# Designing a minibinder against HPr kinase/phosphorylase C-terminal domain-containing protein

Our target is an HPr kinase/phosphorylase C-terminal domain-containing protein.

Target sequence: MSESLFVLPAAGVTLAEVNRQHLLLVPEKELLFSATPPVAEAWAGFELGIASVRLDAAAVAGGGILSDLIRIGALEPLATTSGPARVGCSETVGLAGVHIGLAFEDEALREVLMPCFAHLSVAPRRADDHIVVQRDGDLIGMARRGEDIDWVAPHEAVPLLKIKMTEVLFDHTQHIMLHAALLERNGRGLLLLGDAGAGKSTLATALEEAGFALLSDDIVLLARTGEVAALPFPVTLKEGSWALLGHRRDEIEGAAEHRRPDALNVRYLGLTSDVGWKSVGWVLKLDRRQDGAASVEELTLSVTFAALLGAAWSGEEAMSPEVFEAMTGCLDGAEAGRLEYSDLPRALEAVSRFCTG

Starting binder: MVEVELRYRDGRRRYRAYVRRLRPSRDGKSRRVIRFDEGNLFVTLFVDLEDDGDNEVDLSPRQLRRLRRRFGRDVERLRVRLDD

The predicted pose of the binder on its target:
């Protein structure tokens, strides 16, 4: 069985044109090369994105331009696939200032995966990291640069790609990542905090009926300024919530079903992509109950701060001055409460009453 | 869910985690996803494990760094016992 090499541009490698000649910098090796026009053209195809040209591994070992680029460290071999080389395609996606190069073995893979993430696509540019997507029979495989490939069934692929993109963001972002939902009303942010399984995505989506704009259901970024921004992945709805959200029923019923690595069945709903940095006006810690009236009990600053810290992806136990400043800035001017609720209509009323002014 | 163990320089702590196969096992081994149950789903690991027995997980530098950011700078190893 023949093997093909899938390659990616190495970190920091830069091509410059000076007086109609080309220089290629390979910073990890501290090397500088003169590049002939054919070498520069070959490199440029990779620099703007991943050209999914899979090379016969034996042919690359025999020499040539691509073999030379690998040898000098400008191209990094990422994955070997079975079968003949194919023309691939690529996308660049942007996530809060972090850019990810997505390389698809073929157009069919891009068409399976990108509909859920198309709103993240940006013009081709140098990426901070890369994810390679390839095929083996009925399986879809994904690998970040420097990682082993993970193979999944097609209905598991979208959740896996979301996980891989989130990991890239976590490794590269300068912001605090929060496991939270973010909504907006009258220019002020509403931050929903709660443990996994607390019903955060369902409540956040239901709040659209109370006049809130849903910006994110899962990941929120916190800047040093104290402002927050949504990470605009599609809304993730677990199977138990599909029947509860009548205002989105047609969209939910029409959405494909996916399976997350933790075996939960989910559907994805579209979000608006018009997100920016917001000041937080309200923080609610969710406390879903079996029954009872909905109410909001004010929280002390110390309890609110602990809840916010507990939502942070880093889970830093020792508070840095930078984290402290970001979190106190986030809470400054915000009203905070604990939302007890057992049903959505009463919760919507309680939240609307709390989030005034 | 299974119990997993983080080993520190001077100790250990146990956690509950989801440890599920991505693919059917081959020769008693499988690619697994590990997701810690800490009320927060931020640390997910994809690793190769033996289906039966004690696993000292072969963590990549990225994986170890993510564990350290979440659970402390002194985390050195992850162990998972499975009895599938």
């Amino acid at each position: 069985m023949s093997e093909s090499l899938f390659v990616l541009p190495a970190a920091g490698v830069t091509l410059a044109e000076v007086n109609r000649q080309h220089l290629l910098l390979v910073p990890e090796k501290e090397l500088l090369f003169s590049a002939t026009p054919p070498v520069a053209e070959a490199w440029a195809g990779f620099e703007l994105g991943i050209a999914s040209v899979r090379l016969d591994a034996a042919a690359v070992a025999g020499g040539g331009i691509l073999s030379d680029l690998i040898r000098i460290g400008a191209l990094e071999p990422l994955a070997t696939t079975s079968g003949p080389a194919r023309v691939g395609c690529s996308e660049t996606v942007g996530l809060a200032g972090v850019h990810i190069g997505l390389a698809f073995e073929d157009e069919a893979l891009r068409e399976v995966l990108m509909p859920c993430f198309a709103h993240l696509s940006v013009a081709p540019r140098r990426a901070d990291d890369h994810i390679v997507v390839q095929r083996d029979g009925d399986l879809i495989g994904m690998a970040r640069r420097g990682e082993d490939i993970d193979w999944v069934a097609p209905h598991e692929a979208v959740p896996l790609l979301k996980i891989k993109m989130t990991e890239v963001l976590f490794d590269h972002t300068q912001h605090i990542m929060l496991h939270a939902a973010l909504l907006e009303r009258n220019g002020r942010g509403l931050l929903l905090l709660g443990d996994a399984g607390a019903g955060k995505s369902t409540l956040a989506t239901a709040l659209e009926e109370a006049g809130f704009a849903l910006l994110s259901d899962d990941i929120v970024l916190l800047a040093r300024t104290g402002e927050v921004a949504a990470l605009p992945f599609p809304v993730t709805l677990k199977e138990g919530s599909w029947a509860l959200l009548g205002h989105r029923r047609d969209e939910i019923e029409g959405a494909a079903e996916h399976r997350r690595p933790d075996a939960l069945n989910v559907r994805y709903l579209g979000l608006t992509s018009d997100v920016g940095w917001k000041s937080v006006g309200w923080v609610l810690k969710l406390d879903r109950r079996q029954d009872g009236a909905a109410s909001v009990e004010e929280l002390t600053l110390s309890v609110t701060f602990a809840a916010l810290l507990g939502a942070a992806w880093s889970g830093e136990e020792a508070m840095s001055p930078e984290v402290f400043e970001a979190m106190t800035g986030c809470l400054d001017g915000a009203e905070a409460g604990r939302l007890e609720y057992s049903d959505l209509p009463r919760a919507l009323e309680a939240v609307s009453r709390f989030c005034t002014g | 869910m299974v119990e997993v163990e983080l080993r520190y320089r001077d100790g250990r702590r146990r956690y509950r985690a989801y440890v599920r196969r991505l693919r059917p096992s081959r020769d008693g081994k499988s690619r697994r996803v590990i997701r810690f149950d800490e009320g927060n789903l931020f640390v997910t690991l994809f690793v190769d494990l033996e289906d039966d027995g004690d696993n000292e997980v072969d963590l990549s530098p990225r994986q170890l760094r993510r564990l350290r950011r979440r659970f402390g700078r002194d985390v050195e190893r992850l162990r998972v016992r499975l009895d599938d």

All structures and binding effects here are computed, not measured, and may be mistaken.

## The helix and the loops

We begin with R62L/R66K, in the binder's helix. Arg62 forms salt bridges with the target's Asp129 and Glu147 and hydrogen-bonds to its Arg145 backbone. Arg66 pairs with the target's Glu167 and rests against Phe170. This variant is far inferior by the score, so we keep the starting design. No reliable pose emerges to inspect. Leucine cannot form salt bridges and lysine has less reach than arginine, but we cannot apportion the blame.

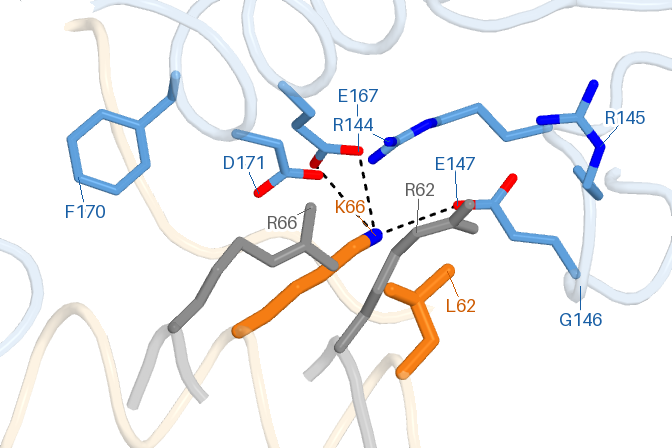
R62L/R66K near the target's Arg144, Glu147, Glu167 and Phe170, with old side chains gray, new ones orange and target residues blue. Dashes in these pictures mark polar contacts in a single prediction; only those that persist from model to model count as bonds in the text.

Now take L41D/D48N. The binder's loop residue Leu41 grazes the target's Trp313, while Asp48, on strand 4, sits near the target's Asp148. The modelled interaction gets stronger, and this becomes our working design. Asn48 hydrogen-bonds to Asp148, whereas Asp41 makes only glancing contacts. The likely gain is that an amide turns repulsion between acids into a hydrogen bond, though neither mutation is tested alone.

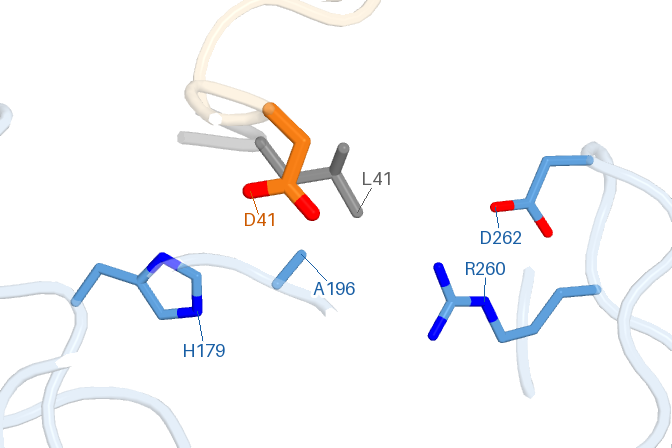
L41D with the target's His179, Ala196, Arg260 and Asp262.

R23K/R73K changes two binder loops. Arg23 lies against the target's Leu139 and Trp151, and Arg73 has a backbone hydrogen bond with its Glu317. We expect a much weaker binder, and leave both mutations behind. Yet Lys23 keeps the same partners, and Lys73 settles against the target's Glu316. Arginine's flat tip may suit tryptophan better, but the contacts do not explain so large a drop.

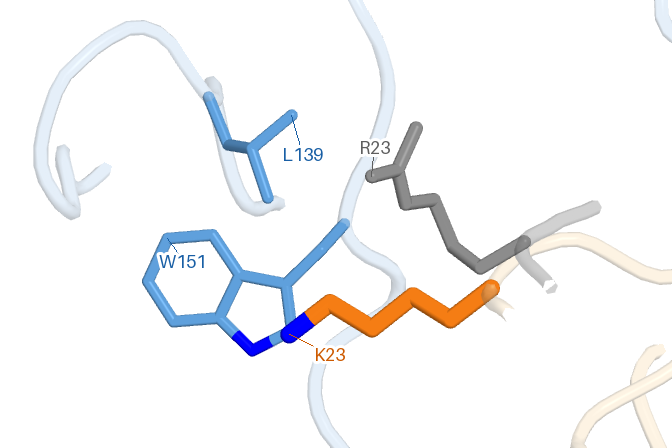
R23K beside the target's Leu139 and Trp151.

Next is D10N/N40H/T44I. In the binder's loops, Asp10 has no lasting target contact and Asn40 brushes the target's Trp313. Thr44, on strand 4, just reaches the target's Glu167. The variant is superior by the score, and all three mutations join the working design. His40 packs against the target's His179 and Trp313, Ile44 meets its Ile163, and the binder's Asp41 gains a salt bridge to the target's Arg260. Asn10 still has no steady partner. Added ring and hydrocarbon packing plausibly outweighs the contacts lost elsewhere.

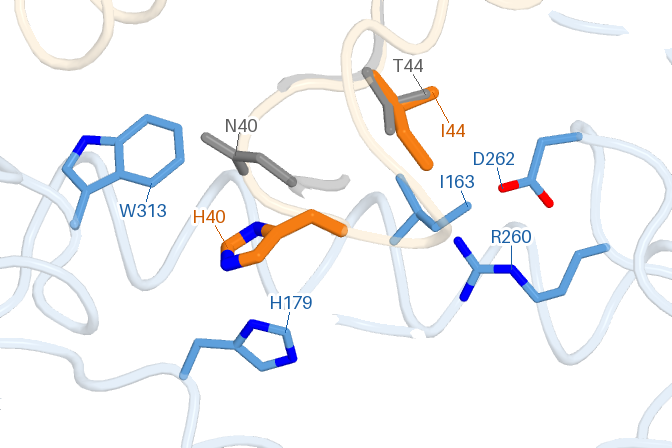
N40H/T44I near the target's Ile163, His179 and Trp313, with the old binder laid onto the new pose.

## The helix and the strands

Consider R62Q/R69Q/R73Q. The binder's Arg62 holds the salt bridges we saw earlier, Arg69 lies on the target's Phe170, and Arg73 skims its Glu317. The modelled interaction is essentially unchanged, so the working design stays. Gln62 loses the salt bridges but keeps the hydrogen bond to the target's Arg145 backbone. Gln69 still covers Phe170, and Gln73 has no steady contact. Apparently a long, polar side chain can do much of arginine's work here.

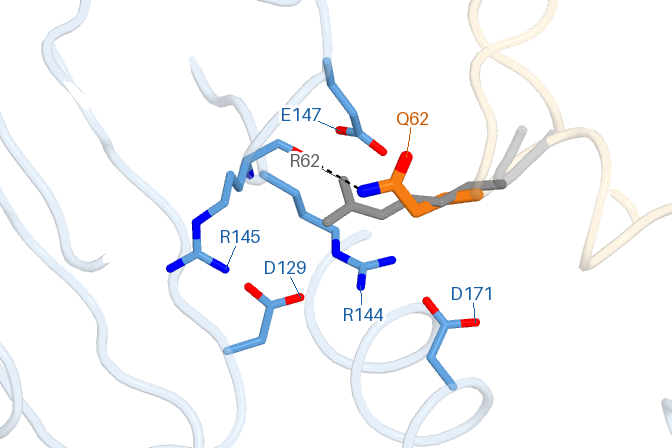
R62Q among the target's Asp129, Arg144, Arg145 and Glu147.

In V43N/R66Y, we replace the binder's Val43, which sits on strand 4 against the target's Trp313, and Arg66, the partner of the target's Glu167 and Phe170. By the score it is about a tie, and we adopt neither. Asn43 lets go of Trp313 while Tyr66 picks it up, and the binder's Glu38 finds a salt bridge with the target's Lys238. Gains and losses may simply cancel.

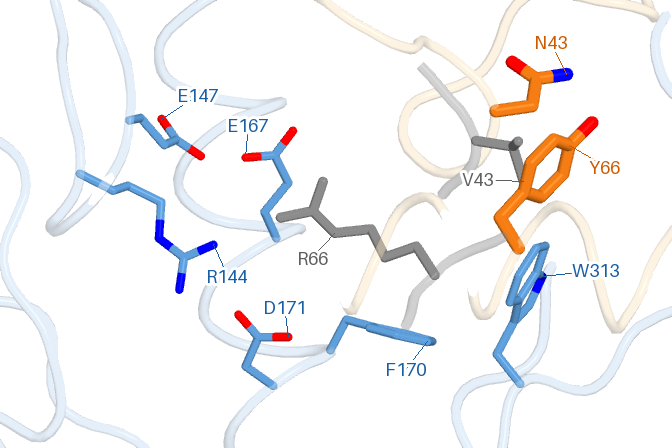
V43N/R66Y with the target's Glu167, Phe170 and Trp313.

What about E38W/V43E/F46H? The binder's Glu38 is a loop residue without a steady partner, and Val43 touches the target's Trp313. Phe46, on strand 4, nestles against the target's Asp150, Leu160, Ile163 and Pro261. This variant is expected to be a weaker binder and is dropped. His46 keeps Asp150 and Pro261 but loses Leu160 and Ile163, while Trp38 and Glu43 hardly engage. A smaller, more polar ring probably covers that hydrophobic patch poorly, although the other mutations may contribute.

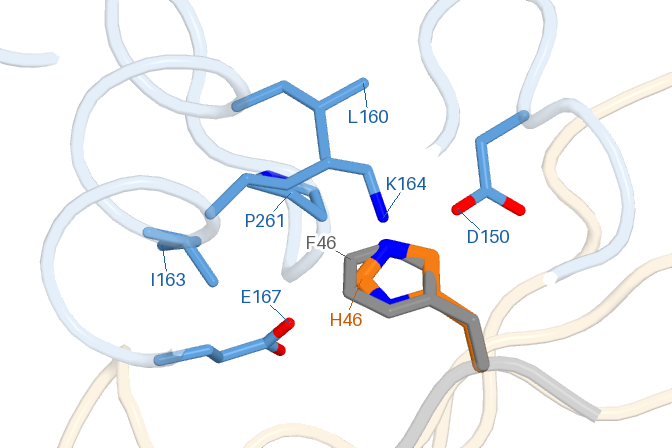
F46H near the target's Asp150, Leu160, Ile163 and Pro261.

That brings us to R31K/E38R/R62M. On the binder's strand 3, Arg31 bridges the target's Asp148 and Asp150. Glu38 has no stable contact, and Arg62 pairs with the target's Asp129 and Glu147. The modelled interaction gets weaker, so we keep the working design. Lys31 retains Asp150 and reaches the target's Ile149 backbone, but loses Asp148. Arg38 finds no partner, and Met62 makes only faint contacts. Arginine's forked tip may span neighbouring acids better than lysine can, and methionine lacks the hydrogen bond that glutamine preserved at 62.

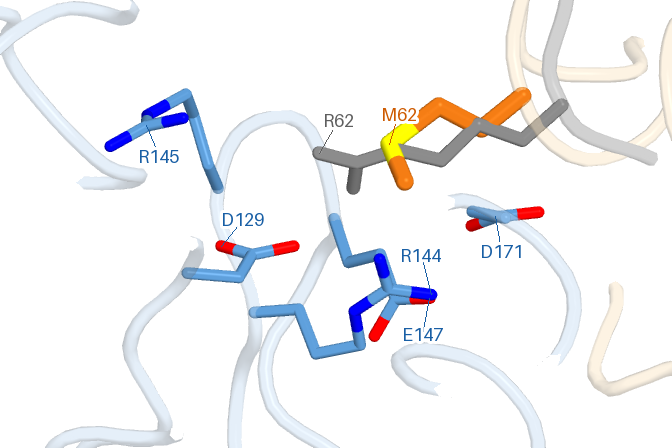
R62M with the target's Asp129, Arg144, Arg145 and Glu147.

## Around the target's loops

Turn to G39N/R65Q. The binder's Gly39, in a loop, has no persistent contact at this point, and Arg65, in the helix, forms a salt bridge with the target's Asp171. The prediction is for a stronger binder, and we carry both mutations forward. Asn39 only grazes the target's Asp195 and Gly310, and Gln65 has no steady partner.

Their neighbours shift, though. The binder's Asp41 trades the target's Arg260 for Ala196, Phe42 replaces His40 against the target's His179, and Arg70 hydrogen-bonds to the target's Ala312 backbone. The benefit may lie in this resettling, since the mutated residues' own contacts do not account for it.

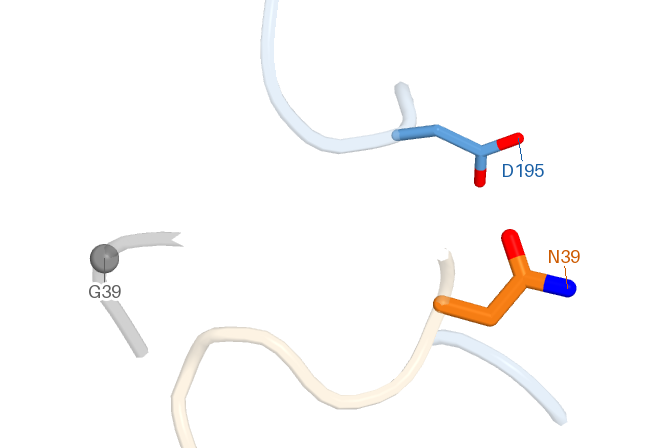
G39N near the target's Asp195, with the old binder laid onto the new pose.

With R20V/F46I/R69I, we alter both sheet and helix. The binder's Arg20, on strand 2, pairs with the target's Glu156 and hydrogen-bonds to its Pro261 backbone. Phe46 covers the target's Leu160 and Ile163, and Arg69 holds its Phe170 through packing and a backbone hydrogen bond. By the score the variant is greatly inferior, and we discard it. Val20 and Ile69 still pack against the target but lose those polar bonds, and Ile46 keeps only the target's Asp150. Short, branched side chains seem to lack the reach, and as with histidine at 46, the hydrophobic patch loses its partner.

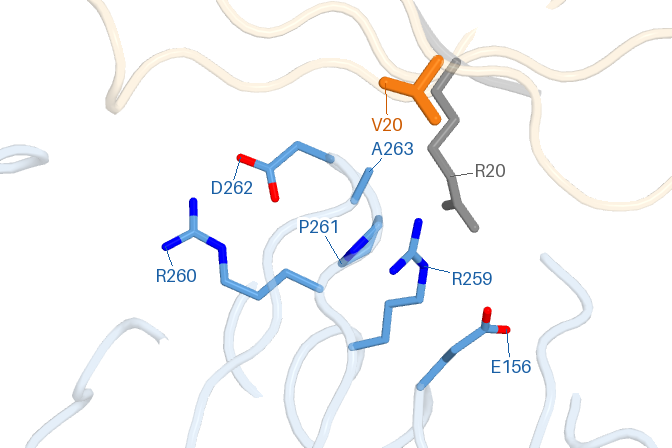
R20V among the target's Glu156, Pro261, Asp262 and Ala263.

Now for Y18W/R70L. The binder's Tyr18, on strand 2, leans on the target's Asp262. Arg70, in the helix, hydrogen-bonds to the backbone of the target's Gly310 and Ala312. A weaker binder is expected, and the working design stands. Trp18 keeps Asp262, while Leu70 moves against the target's Phe170 and Trp313. Leucine's side chain cannot donate hydrogen bonds, and its new packing probably does not repay their loss.

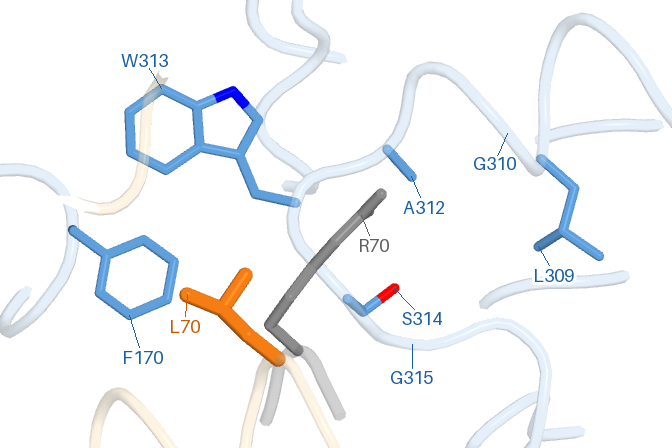
R70L with the target's Phe170, Gly310, Ala312 and Trp313.

D41N/I44T revisits earlier choices. The binder's Asp41 rests on the target's Ala196, and Ile44 now only skims its Ile163, Glu167 and Arg260. The modelled interaction weakens, so aspartate and isoleucine stay. Asn41 loosens its hold on Ala196, and Thr44 grazes only Glu167. Losing charge at 41 or hydrophobic surface at 44 could matter, but such light contacts give no firm explanation.

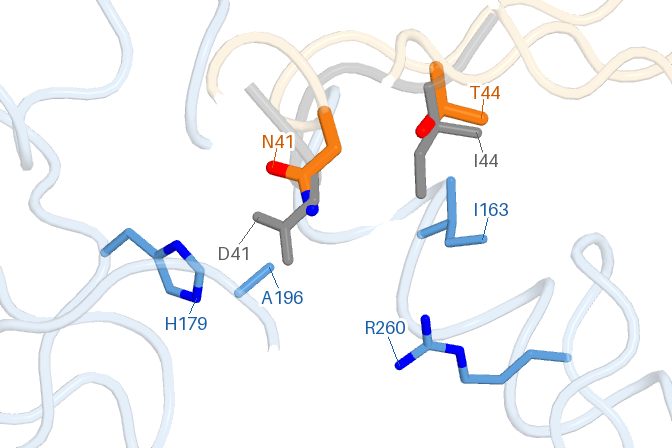
D41N/I44T near the target's Ile163, His179, Ala196 and Arg260.

In the helix, we try R66Y/R70T. The binder's Arg66 engages the target's Glu167 and Phe170, and Arg70 grips the backbone of its Gly310 and Ala312. This one is inferior by the score and is set aside. Tyr66 keeps Phe170 without the salt bridge, and Thr70 hydrogen-bonds to the target's Trp313 backbone instead. R66Y was tolerated in other company, and both variants replacing Arg70 fall behind, so suspicion rests on position 70.

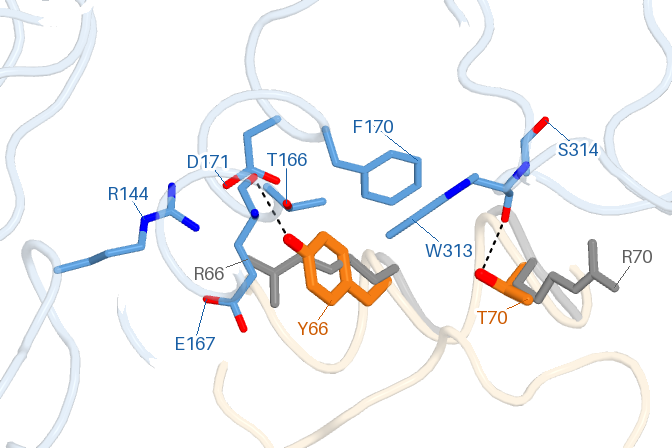
R66Y/R70T with the target's Glu167, Phe170 and Trp313.

Then comes R35Y/D41Q. The binder's Arg35, on strand 3, forms a salt bridge with the target's Asp262, and Asp41 touches its Ala196. Predicted binding holds level, and the working design is retained. Tyr35 still packs against Asp262, while Gln41 hydrogen-bonds to the target's His179 and lies against Asp195 and Ala196. Glutamine's extra reach may offset the lost salt bridge.

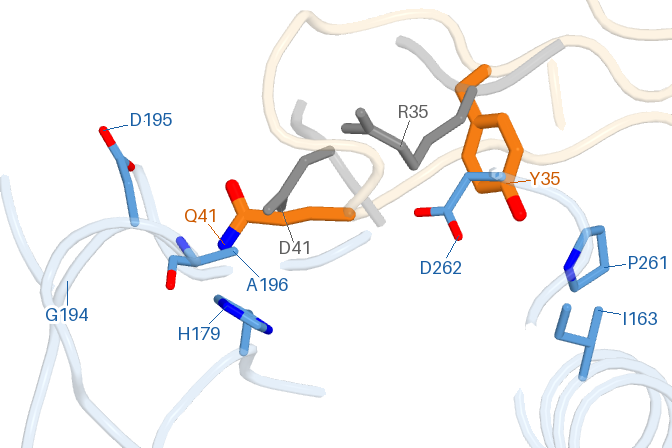
R35Y/D41Q near the target's His179, Asp195, Ala196 and Asp262.

## What this target wants

The best design overall carries D10N/G39N/N40H/L41D/T44I/D48N/R65Q. It is expected to be a much stronger binder than the start, and its interface is predicted with confidence.

Final binder: MVEVELRYRNGRRRYRAYVRRLRPSRDGKSRRVIRFDENHDFVILFVNLEDDGDNEVDLSPRQLQRLRRRFGRDVERLRVRLDD

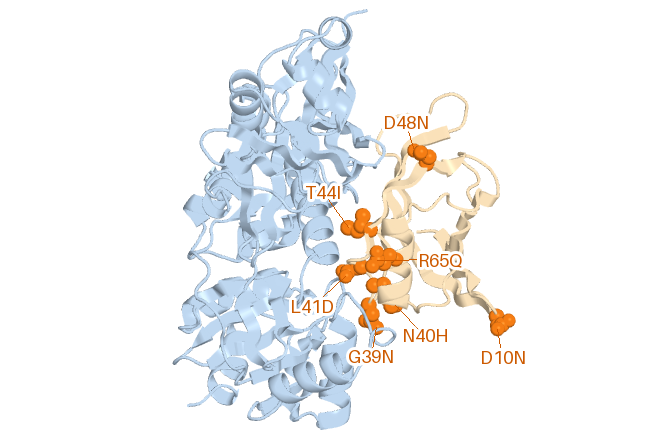
The final complex, with the target pale blue, the binder pale orange and side chains that differ from the start as orange spheres.

Every mutation came with others, so these lessons are inferences. On the binder's sheet, the predictions favor arginines facing the target's acids: Arg20 for Glu156, and Arg31 for Asp148 and Asp150. They favor neutral Asn48 beside the target's Asp148, and Phe46, a large hydrophobic ring, over its Leu160 and Ile163, with Ile44 nearby. In the binder's loops, they favor keeping Arg23 on the target's Trp151, Phe42 against its His179 and Trp313, and Asp41, or possibly glutamine, at its Ala196.

Along the binder's helix, the predictions favor long hydrogen-bond donors, especially Arg70 for the backbone of the target's Gly310 and Ala312. Arginine also suits binder positions 62 and 69, where glutamine appears tolerable. The salt bridges of the binder's Arg35, Arg65 and Arg66 seem negotiable.

The predictions argue against an acid facing the target's Asp148, a smaller side chain at binder position 46, and nonpolar replacements at 20, 62, 69 or 70. They also warn against assuming that lysine can stand in for arginine, since every variant with that swap is expected to bind more weakly.